The nanobody covered a largely helical surface of a bacterial carrier domain-containing protein. At its center lay a hydrophobic stretch of helix, flanked by loops and by patches of acidic side chains.

Target sequence: MQDRIQDIIIHSLKELNEELEKVELENPTIETRLYGVDGVLDSLALVTLITDLEEKISEEFGKNITLADERAMSQRRSPFRDVKSLVEYIEILLKEENDE

Starting nanobody, numbered sequentially rather than by an antibody scheme: QVQLQESGGGLVAAGGSLRLSCAASGNTANVNFMGWYRQAPGKERELVASITKDGFTRYADSVKGRFTISRDNAKNTVYLAMASLKPEDTAVYYCAAREYYFDPDNFSVRKLREYWGQGTQVTVSS

A model of the two together, with the target as the first chain:
Amino acid sequence: MQDRIQDIIIHSLKELNEELEKVELENPTIETRLYGVDGVLDSLALVTLITDLEEKISEEFGKNITLADERAMSQRRSPFRDVKSLVEYIEILLKEENDE
Amino acid sequence: QVQLQESGGGLVAAGGSLRLSCAASGNTANVNFMGWYRQAPGKERELVASITKDGFTRYADSVKGRFTISRDNAKNTVYLAMASLKPEDTAVYYCAAREYYFDPDNFSVRKLREYWGQGTQVTVSS
């Protein structure tokens, strides 16, 4: 599950980089910083990424998730800090959707 | 409150063009994202194109190169120029507007408000 999520995030970051043209996003990794201190995305670029990920995650896993939710605000650390944090957050949301 | 008024839908032959408009009115100061979604019969609503208030755009793969989203800040209006239309583009097209809140202390984001238009039908005949 995490590897599939990571691949989706990396692909979305490369597409986003067609407009951003950041060297840090040419070859993103699990450690790439996204939003916040040392992050490469400004706030509206982050929203664009989130919207793209929600669509791609729905296609890949057949589940609708909302990334910019109250749960993102209640985390001890922002899930948008780096790719690793975002992978872990998405996995949590997908597993909760499975728990009927 | 924000109200969204869509226009420009209709019936068009395959290969044709349409231009959808979405005019936003009311308390629009905090709207920082707008987009077009569509829903075909028996399918879930899907994102077609989005634009942020600073002009950053994204497109669904199925419409890249054929559709263009743009905005007129003076009119609070977003447009979807649709070219090379296919029968597969047949759907109800909905305008959406969102207010995203950015937490400066934790570098997090929450969708604070979401508004939807009534939908406009686009039908592409073969």

In the starting design, the nanobody's CDR3 lay across target residues Ser43 to Val47 and reached the segment from Ala68 to Phe80. CDR2 faced the target's Glu15 to Leu20, along with Leu44 and Ala45, while CDR1 and the framework added contacts near its Thr51 and Glu55.

All structures here were computed, and every change in binding reflects how a prediction model rated the interface, not a measurement. Each mutant was made from the best design up to that point, called the parent, and compared with it.

## Mutant 1: V109R

The CDR3 mutation V109R gave a far lower predicted affinity, and the parent was kept. Val109 had nestled among the target's Leu46, Ala68 and Phe80, whereas the arginine mutant could not be placed reliably on the target. A long, charged side chain was probably a poor fit for this nonpolar pocket.

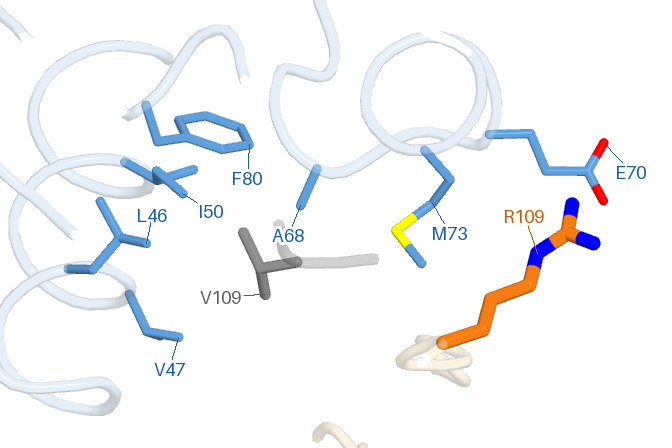
V109R laid onto the parent's pose near target Leu46, Ala68 and Phe80, with the old side chain gray, the new one orange and target residues blue. The close-ups each come from a single predicted structure, whose polar contacts are dashed; the text goes by what most predictions agree on, which may be fewer bonds.

## Mutant 2: R110L

Predicted affinity was higher with R110L in CDR3, which became the new parent. Arg110 had rested against the target's Asp69, Glu70 and Met73 and formed a salt bridge with Glu70. Leucine kept the same neighbors without the bridge, suggesting that compact nonpolar packing mattered more here than pairing charges.

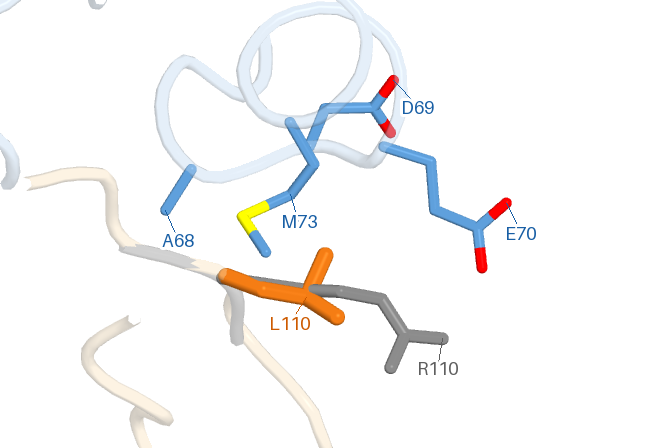
R110L beside target Asp69, Glu70 and Met73.

## Mutant 3: F56M

In CDR2, F56M raised predicted affinity and was carried forward. Phe56 had touched the target's Leu16, Glu19, Leu20 and Ala45; methionine kept the nonpolar partners and let go of Glu19. Its flexible chain may have fitted the patch more comfortably, although a salt bridge gained between nanobody Lys64 and target Glu15 could also have contributed.

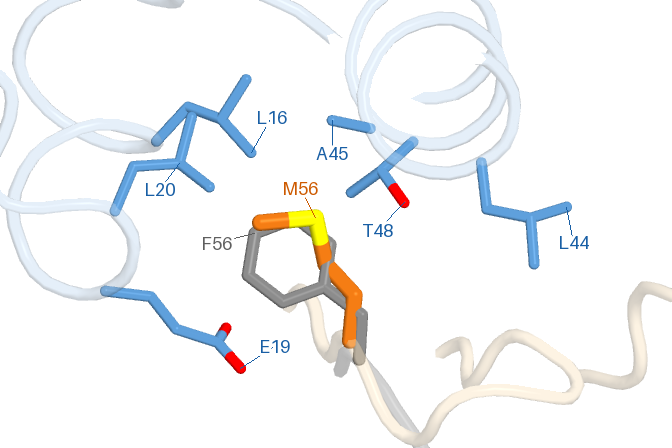
F56M among target Leu16, Glu19, Leu20 and Ala45.

## Mutant 4: M56Y

M56Y, at the same position, left predicted affinity about level, so methionine stayed. Tyrosine kept the target's Leu20 and Ala45, lost Leu16, reached Leu44 and Thr48, and hydrogen-bonded to Asp42. This looked like an even trade between different ways of covering the patch.

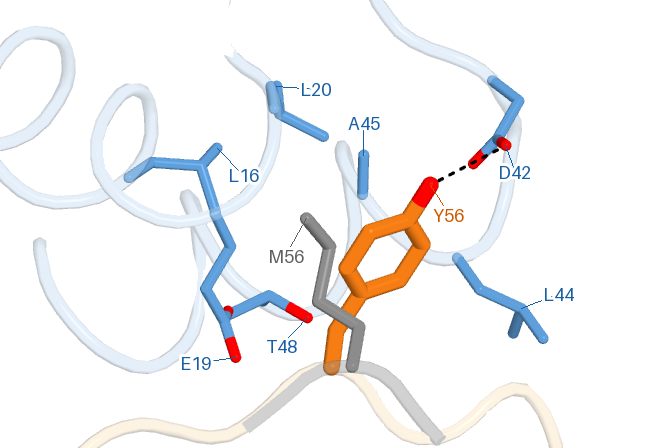
M56Y with target Leu16, Leu20, Asp42, Leu44, Ala45 and Thr48.

## Mutant 5: Y101M

The CDR3 mutation Y101M made little difference to predicted affinity and was not kept. Tyr101 had leaned on the target's Met73, which methionine only grazed. That contact apparently contributed little.

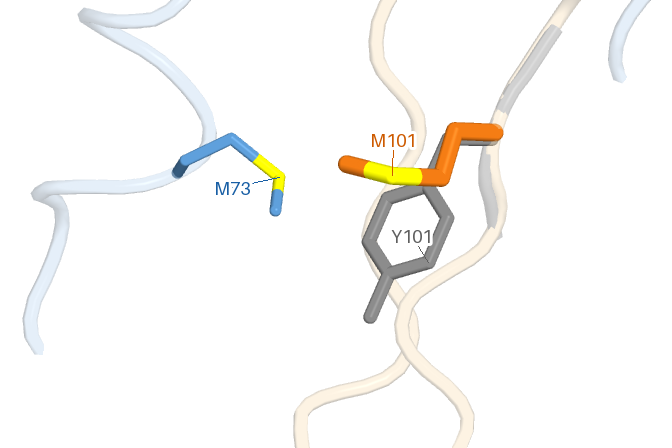
Y101M next to target Met73.

## Mutant 6: Y100W

With Y100W, one residue earlier in CDR3, predicted affinity was much lower, and the mutant was dropped. Tyr100 had sat against the target's Val47 and Ala68, but with tryptophan no dependable binding arrangement emerged. The larger ring system may simply have lacked room.

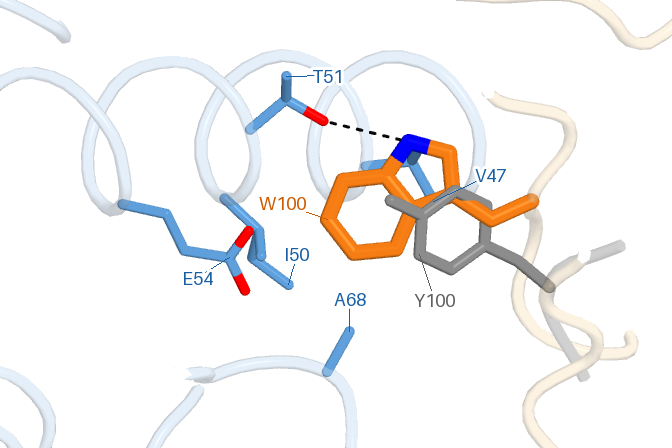
Y100W near target Val47, Ile50, Thr51 and Ala68.

## Mutant 7: F102Y

F102Y added just a hydroxyl to CDR3, yet predicted affinity fell steeply, leaving the parent in place. Phe102 had lain over the target's Ser43, Leu44 and Val47. Tyrosine touched Tyr35 and Ser43 instead, losing the hydrophobic partners on the helix. Accommodating the polar hydroxyl plausibly pushed the ring off that surface.

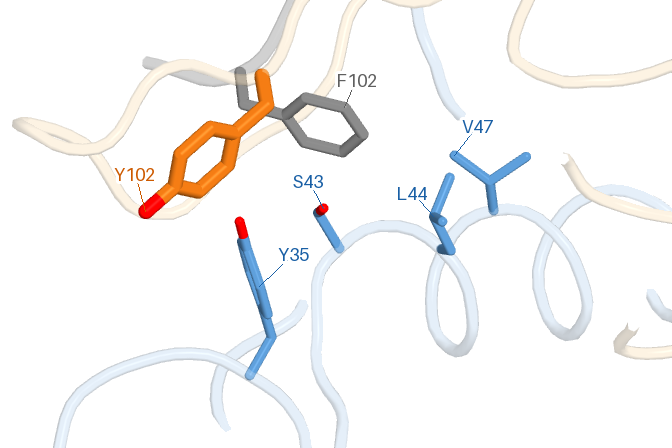
F102Y with target Tyr35, Ser43, Leu44 and Val47.

## Mutant 8: L110R

Restoring the original CDR3 arginine with L110R lowered predicted affinity, so leucine remained. In this parent, Leu110 contacted the target's Asp69 and Glu70. Arginine added Met73 and the Glu70 salt bridge, while nanobody Phe102 reached target Tyr35 and nanobody Ser108 hydrogen-bonded to the backbone of target Ala72. These gains did not explain the decline, but the result agreed with mutant 2.

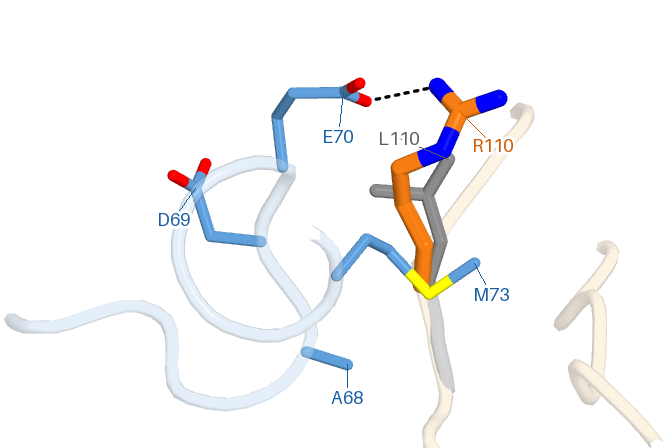
L110R beside target Asp69, Glu70 and Met73.

## Mutant 9: L110F

An aromatic ring at that position, L110F, also gave lower predicted affinity and was set aside. Phenylalanine retained the target's Asp69 and Glu70 and picked up Met73. Hydrophobicity alone therefore seemed insufficient, and leucine's shape may have mattered.

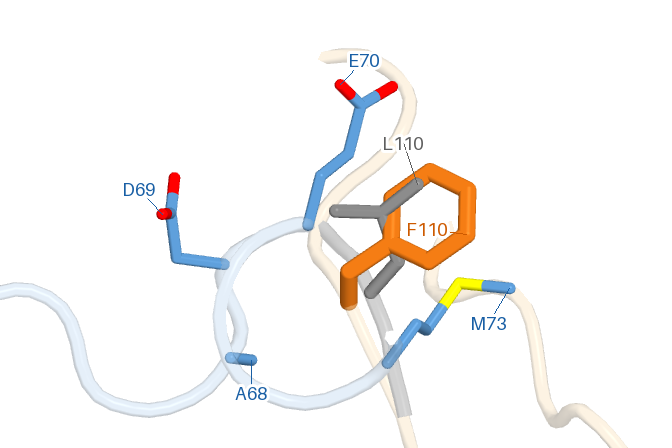
L110F against target Asp69, Glu70 and Met73.

## Mutant 10: R98H and F102V

Together, the CDR3 mutations R98H and F102V sent predicted affinity far lower, and neither was kept. Arg98 had only brushed the target's Thr51, and histidine made no lasting contact. Val102 touched the target's Tyr35 and Ser43 but gave up Leu44 and Val47. Nanobody Phe33 lost Val47 as well, and new contacts from the nanobody's Tyr100, Ser108 and Val109 did not compensate. The resemblance to F102Y pointed toward position 102, though neither mutation was tested alone.

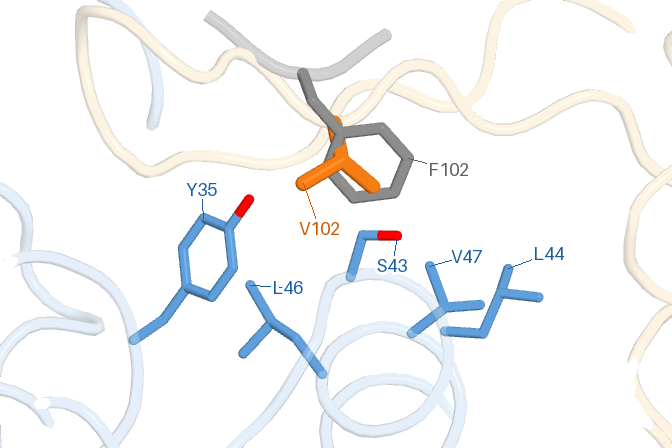
F102V near target Tyr35, Ser43, Leu44 and Val47.

## Mutant 11: K53I

Predicted affinity hardly moved with K53I in CDR2, and the parent stood. Lysine and isoleucine both merely skimmed the target's Leu44, and nanobody Asn32 lost its contact with that residue. Position 53 was probably too peripheral for added hydrophobicity to pay off.

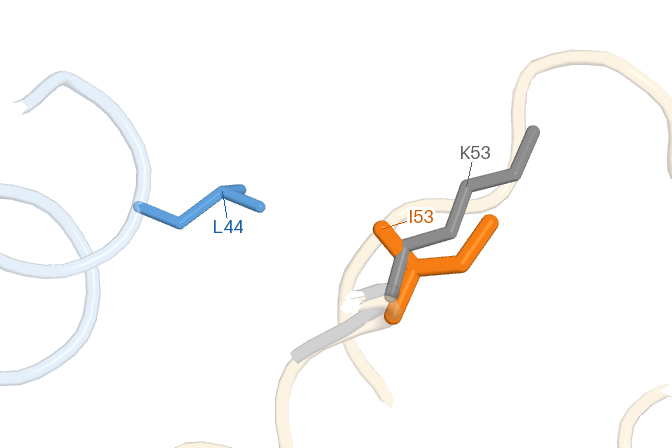
K53I near target Leu44.

## Mutant 12: F102N

F102N in CDR3 sharply lowered predicted affinity and was discarded. The parent's ring had covered the target's Ser43, Leu44 and Val47, while the asparagine mutant yielded no trustworthy complex. A small polar amide presumably could not replace that broad nonpolar face.

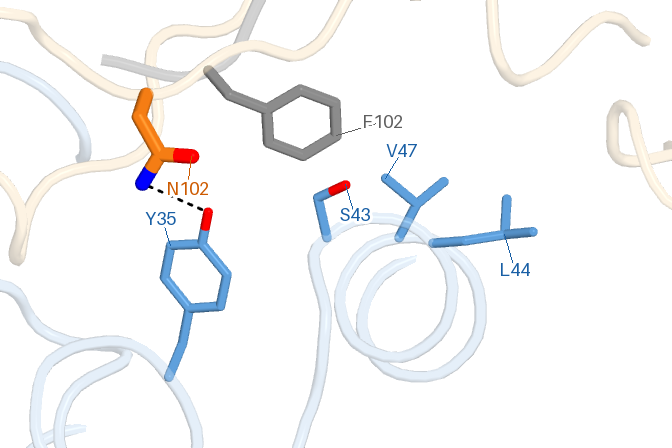
F102N with target Ser43, Leu44 and Val47.

## Mutant 13: D103N and L110R

Combining D103N with L110R in CDR3 gave a lower predicted affinity, so the parent was unchanged. Residue 103 touched the target's Met73 as either aspartate or asparagine. Arg110 regained Met73 and the Glu70 salt bridge but lost Asp69, and nanobody Asn106 formed hydrogen bonds to the target backbone at Met73 and Gln75. Since L110R had been unfavorable alone, the simplest reading was that D103N failed to rescue it.

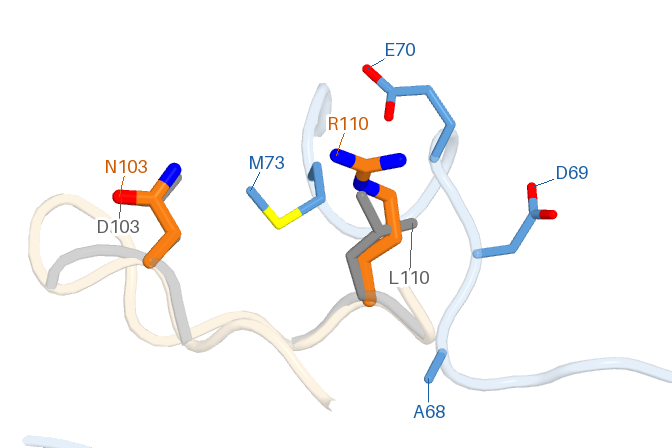
D103N and L110R beside target Asp69, Glu70 and Met73.

## Mutant 14: L110A

Trimming the CDR3 leucine with L110A reduced predicted affinity, and Leu110 was again retained. Alanine touched the target's Asp69 and Met73 but no longer Glu70, while nanobody Ser108 gained contacts with target Ala72 and Met73. With arginine, phenylalanine and alanine all behind leucine, the site appeared to prefer a medium-sized aliphatic side chain.

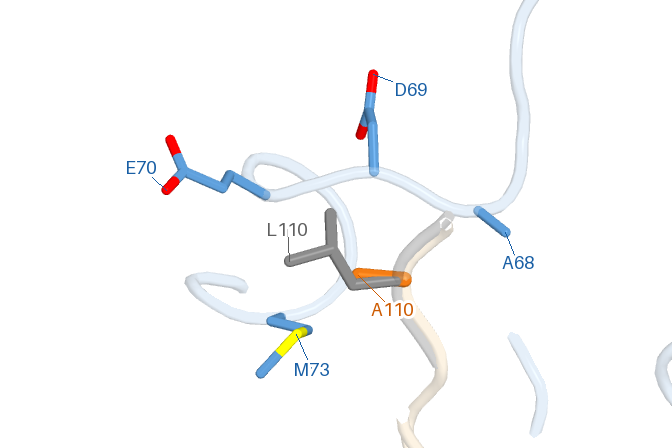
L110A near target Asp69, Glu70 and Met73.

## Mutant 15: G55N

G55N in CDR2 was roughly neutral for predicted affinity and was not adopted. Glycine had made no persistent contact, and asparagine only just reached the target's Glu19, probably too lightly to matter.

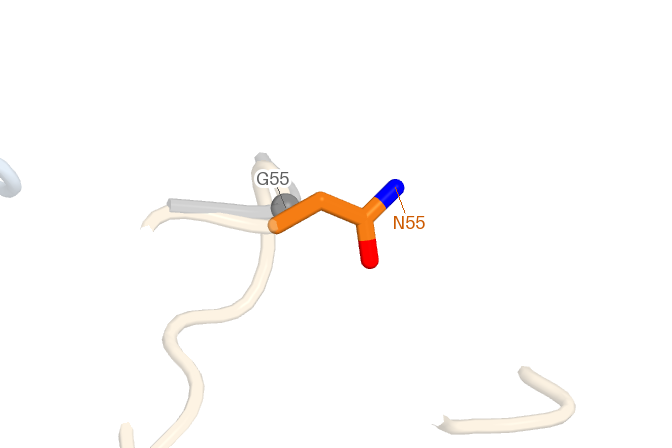
G55N, with no target residue close enough to be drawn.

## Mutant 16: N32L

The CDR1 mutant N32L had about the same predicted affinity as the parent, which was kept. Both side chains lay against the target's Leu44. Elsewhere, nanobody Ser108 gained a hydrogen bond to the backbone of target Ala72, but nanobody Phe102 lost Leu44, so gains and losses may have canceled.

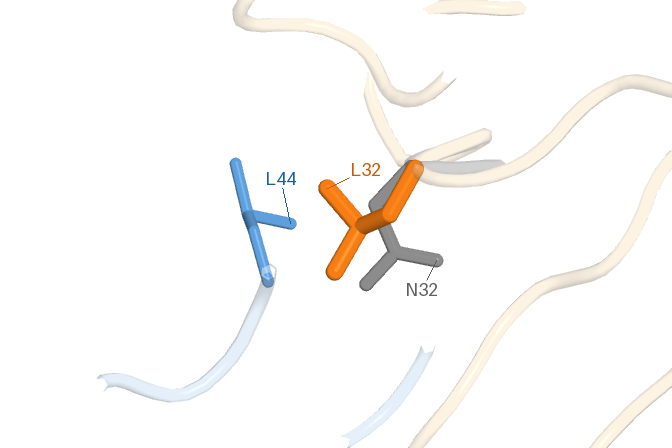
N32L beside target Leu44.

## Mutant 17: R58N and S108N

Pairing R58N in CDR2 with S108N in CDR3 gave higher predicted affinity, and both passed into the new parent. Arg58 had formed salt bridges with the target's Glu15 and Asp52 and touched Thr48, but it also sat near the target's positively charged Lys56. Asn58 simply rested on Asp52. Meanwhile, where Ser108 had made only glancing contacts, Asn108 hydrogen-bonded to the backbone of target Ala72 and fitted against Ala72, Met73 and Phe80. A firmer CDR3 contact, relief of charge repulsion, or both could have been responsible, as neither mutation was tested separately.

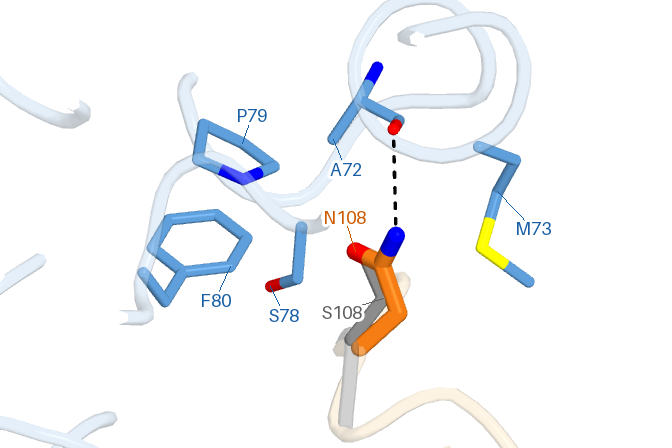
S108N among target Ala72, Met73, Ser78 and Phe80.

## Mutant 18: F102E

Predicted affinity went down when F102E put a charge into CDR3, so phenylalanine stayed. Glutamate hydrogen-bonded to the target's Ser43 but abandoned Leu44 and Val47. Further along the loop, Phe107 lost target Tyr35, and Val109 lost target Ala68 and Phe80. The ring thus seemed to help seat the rest of CDR3, a job the new hydrogen bond did not do.

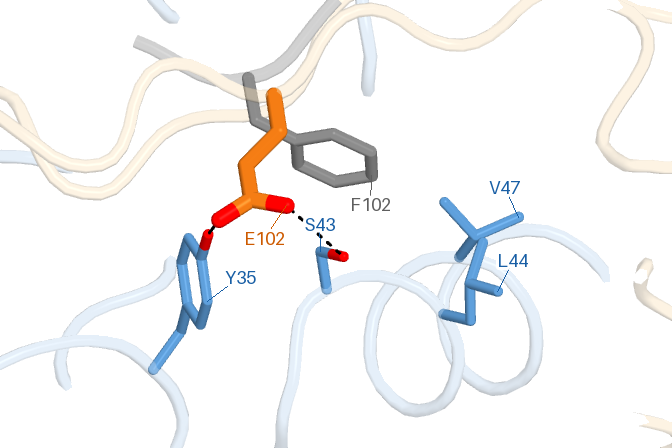
F102E with target Tyr35, Ser43, Leu44 and Val47.

## Mutant 19: M56Y

Repeated on the newer parent, the CDR2 mutation M56Y left predicted affinity essentially unchanged and was not carried forward. Tyrosine again exchanged the target's Leu16 for Leu44, Thr48 and a hydrogen bond to Asp42, while holding Leu20 and Ala45. The mutations at 58 and 108 had apparently not altered that balance.

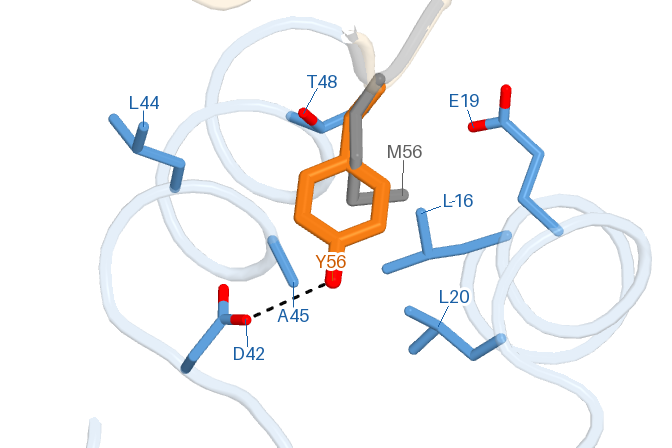
M56Y among target Leu16, Leu20, Asp42, Leu44, Ala45 and Thr48.

## The final design and its lessons

The best design was mutant 17, carrying F56M, R58N, S108N and R110L. Its predicted affinity was far higher than that of the starting nanobody, and its interface was modelled with confidence.

Final sequence: QVQLQESGGGLVAAGGSLRLSCAASGNTANVNFMGWYRQAPGKERELVASITKDGMTNYADSVKGRFTISRDNAKNTVYLAMASLKPEDTAVYYCAAREYYFDPDNFNVLKLREYWGQGTQVTVSS

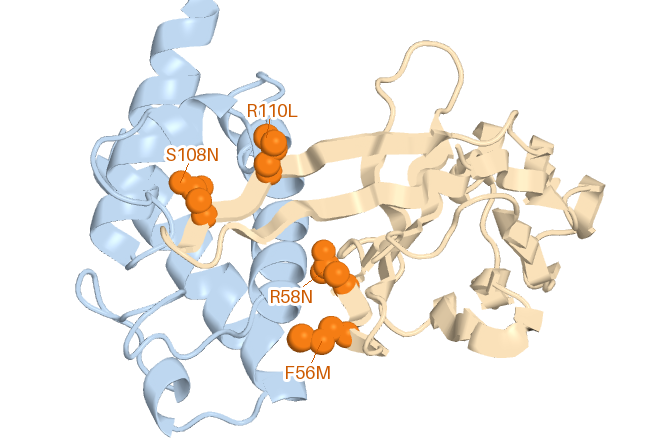
The final complex, with the target pale blue, the nanobody pale orange and the side chains that differ from the start as orange spheres.

Above all, the predictions favored a closely fitted hydrophobic CDR3: Phe102 over the target's Leu44 and Val47, Tyr100 against its Val47 and Ala68, and a small nonpolar Val109 among its Leu46, Ala68 and Phe80. Every mutant that replaced Phe102 had lower predicted affinity, even with a substitute as similar as tyrosine.

Around that core, they favored a medium-sized aliphatic leucine at nanobody position 110, despite its acidic neighbors on the target, and either methionine or tyrosine at 56, over target Leu20 and Ala45. Neutral asparagines at 58 and 108 were favored as a pair, with Asn108 bonding to the target backbone. The substitutions tried at nanobody positions 32, 53, 55 and 101 made little difference.

On these predictions, the things to avoid were extra bulk at nanobody position 100, polarity at 102, a long charged residue at 109, and giving up well-fitted nonpolar packing for a salt bridge or hydrogen bond.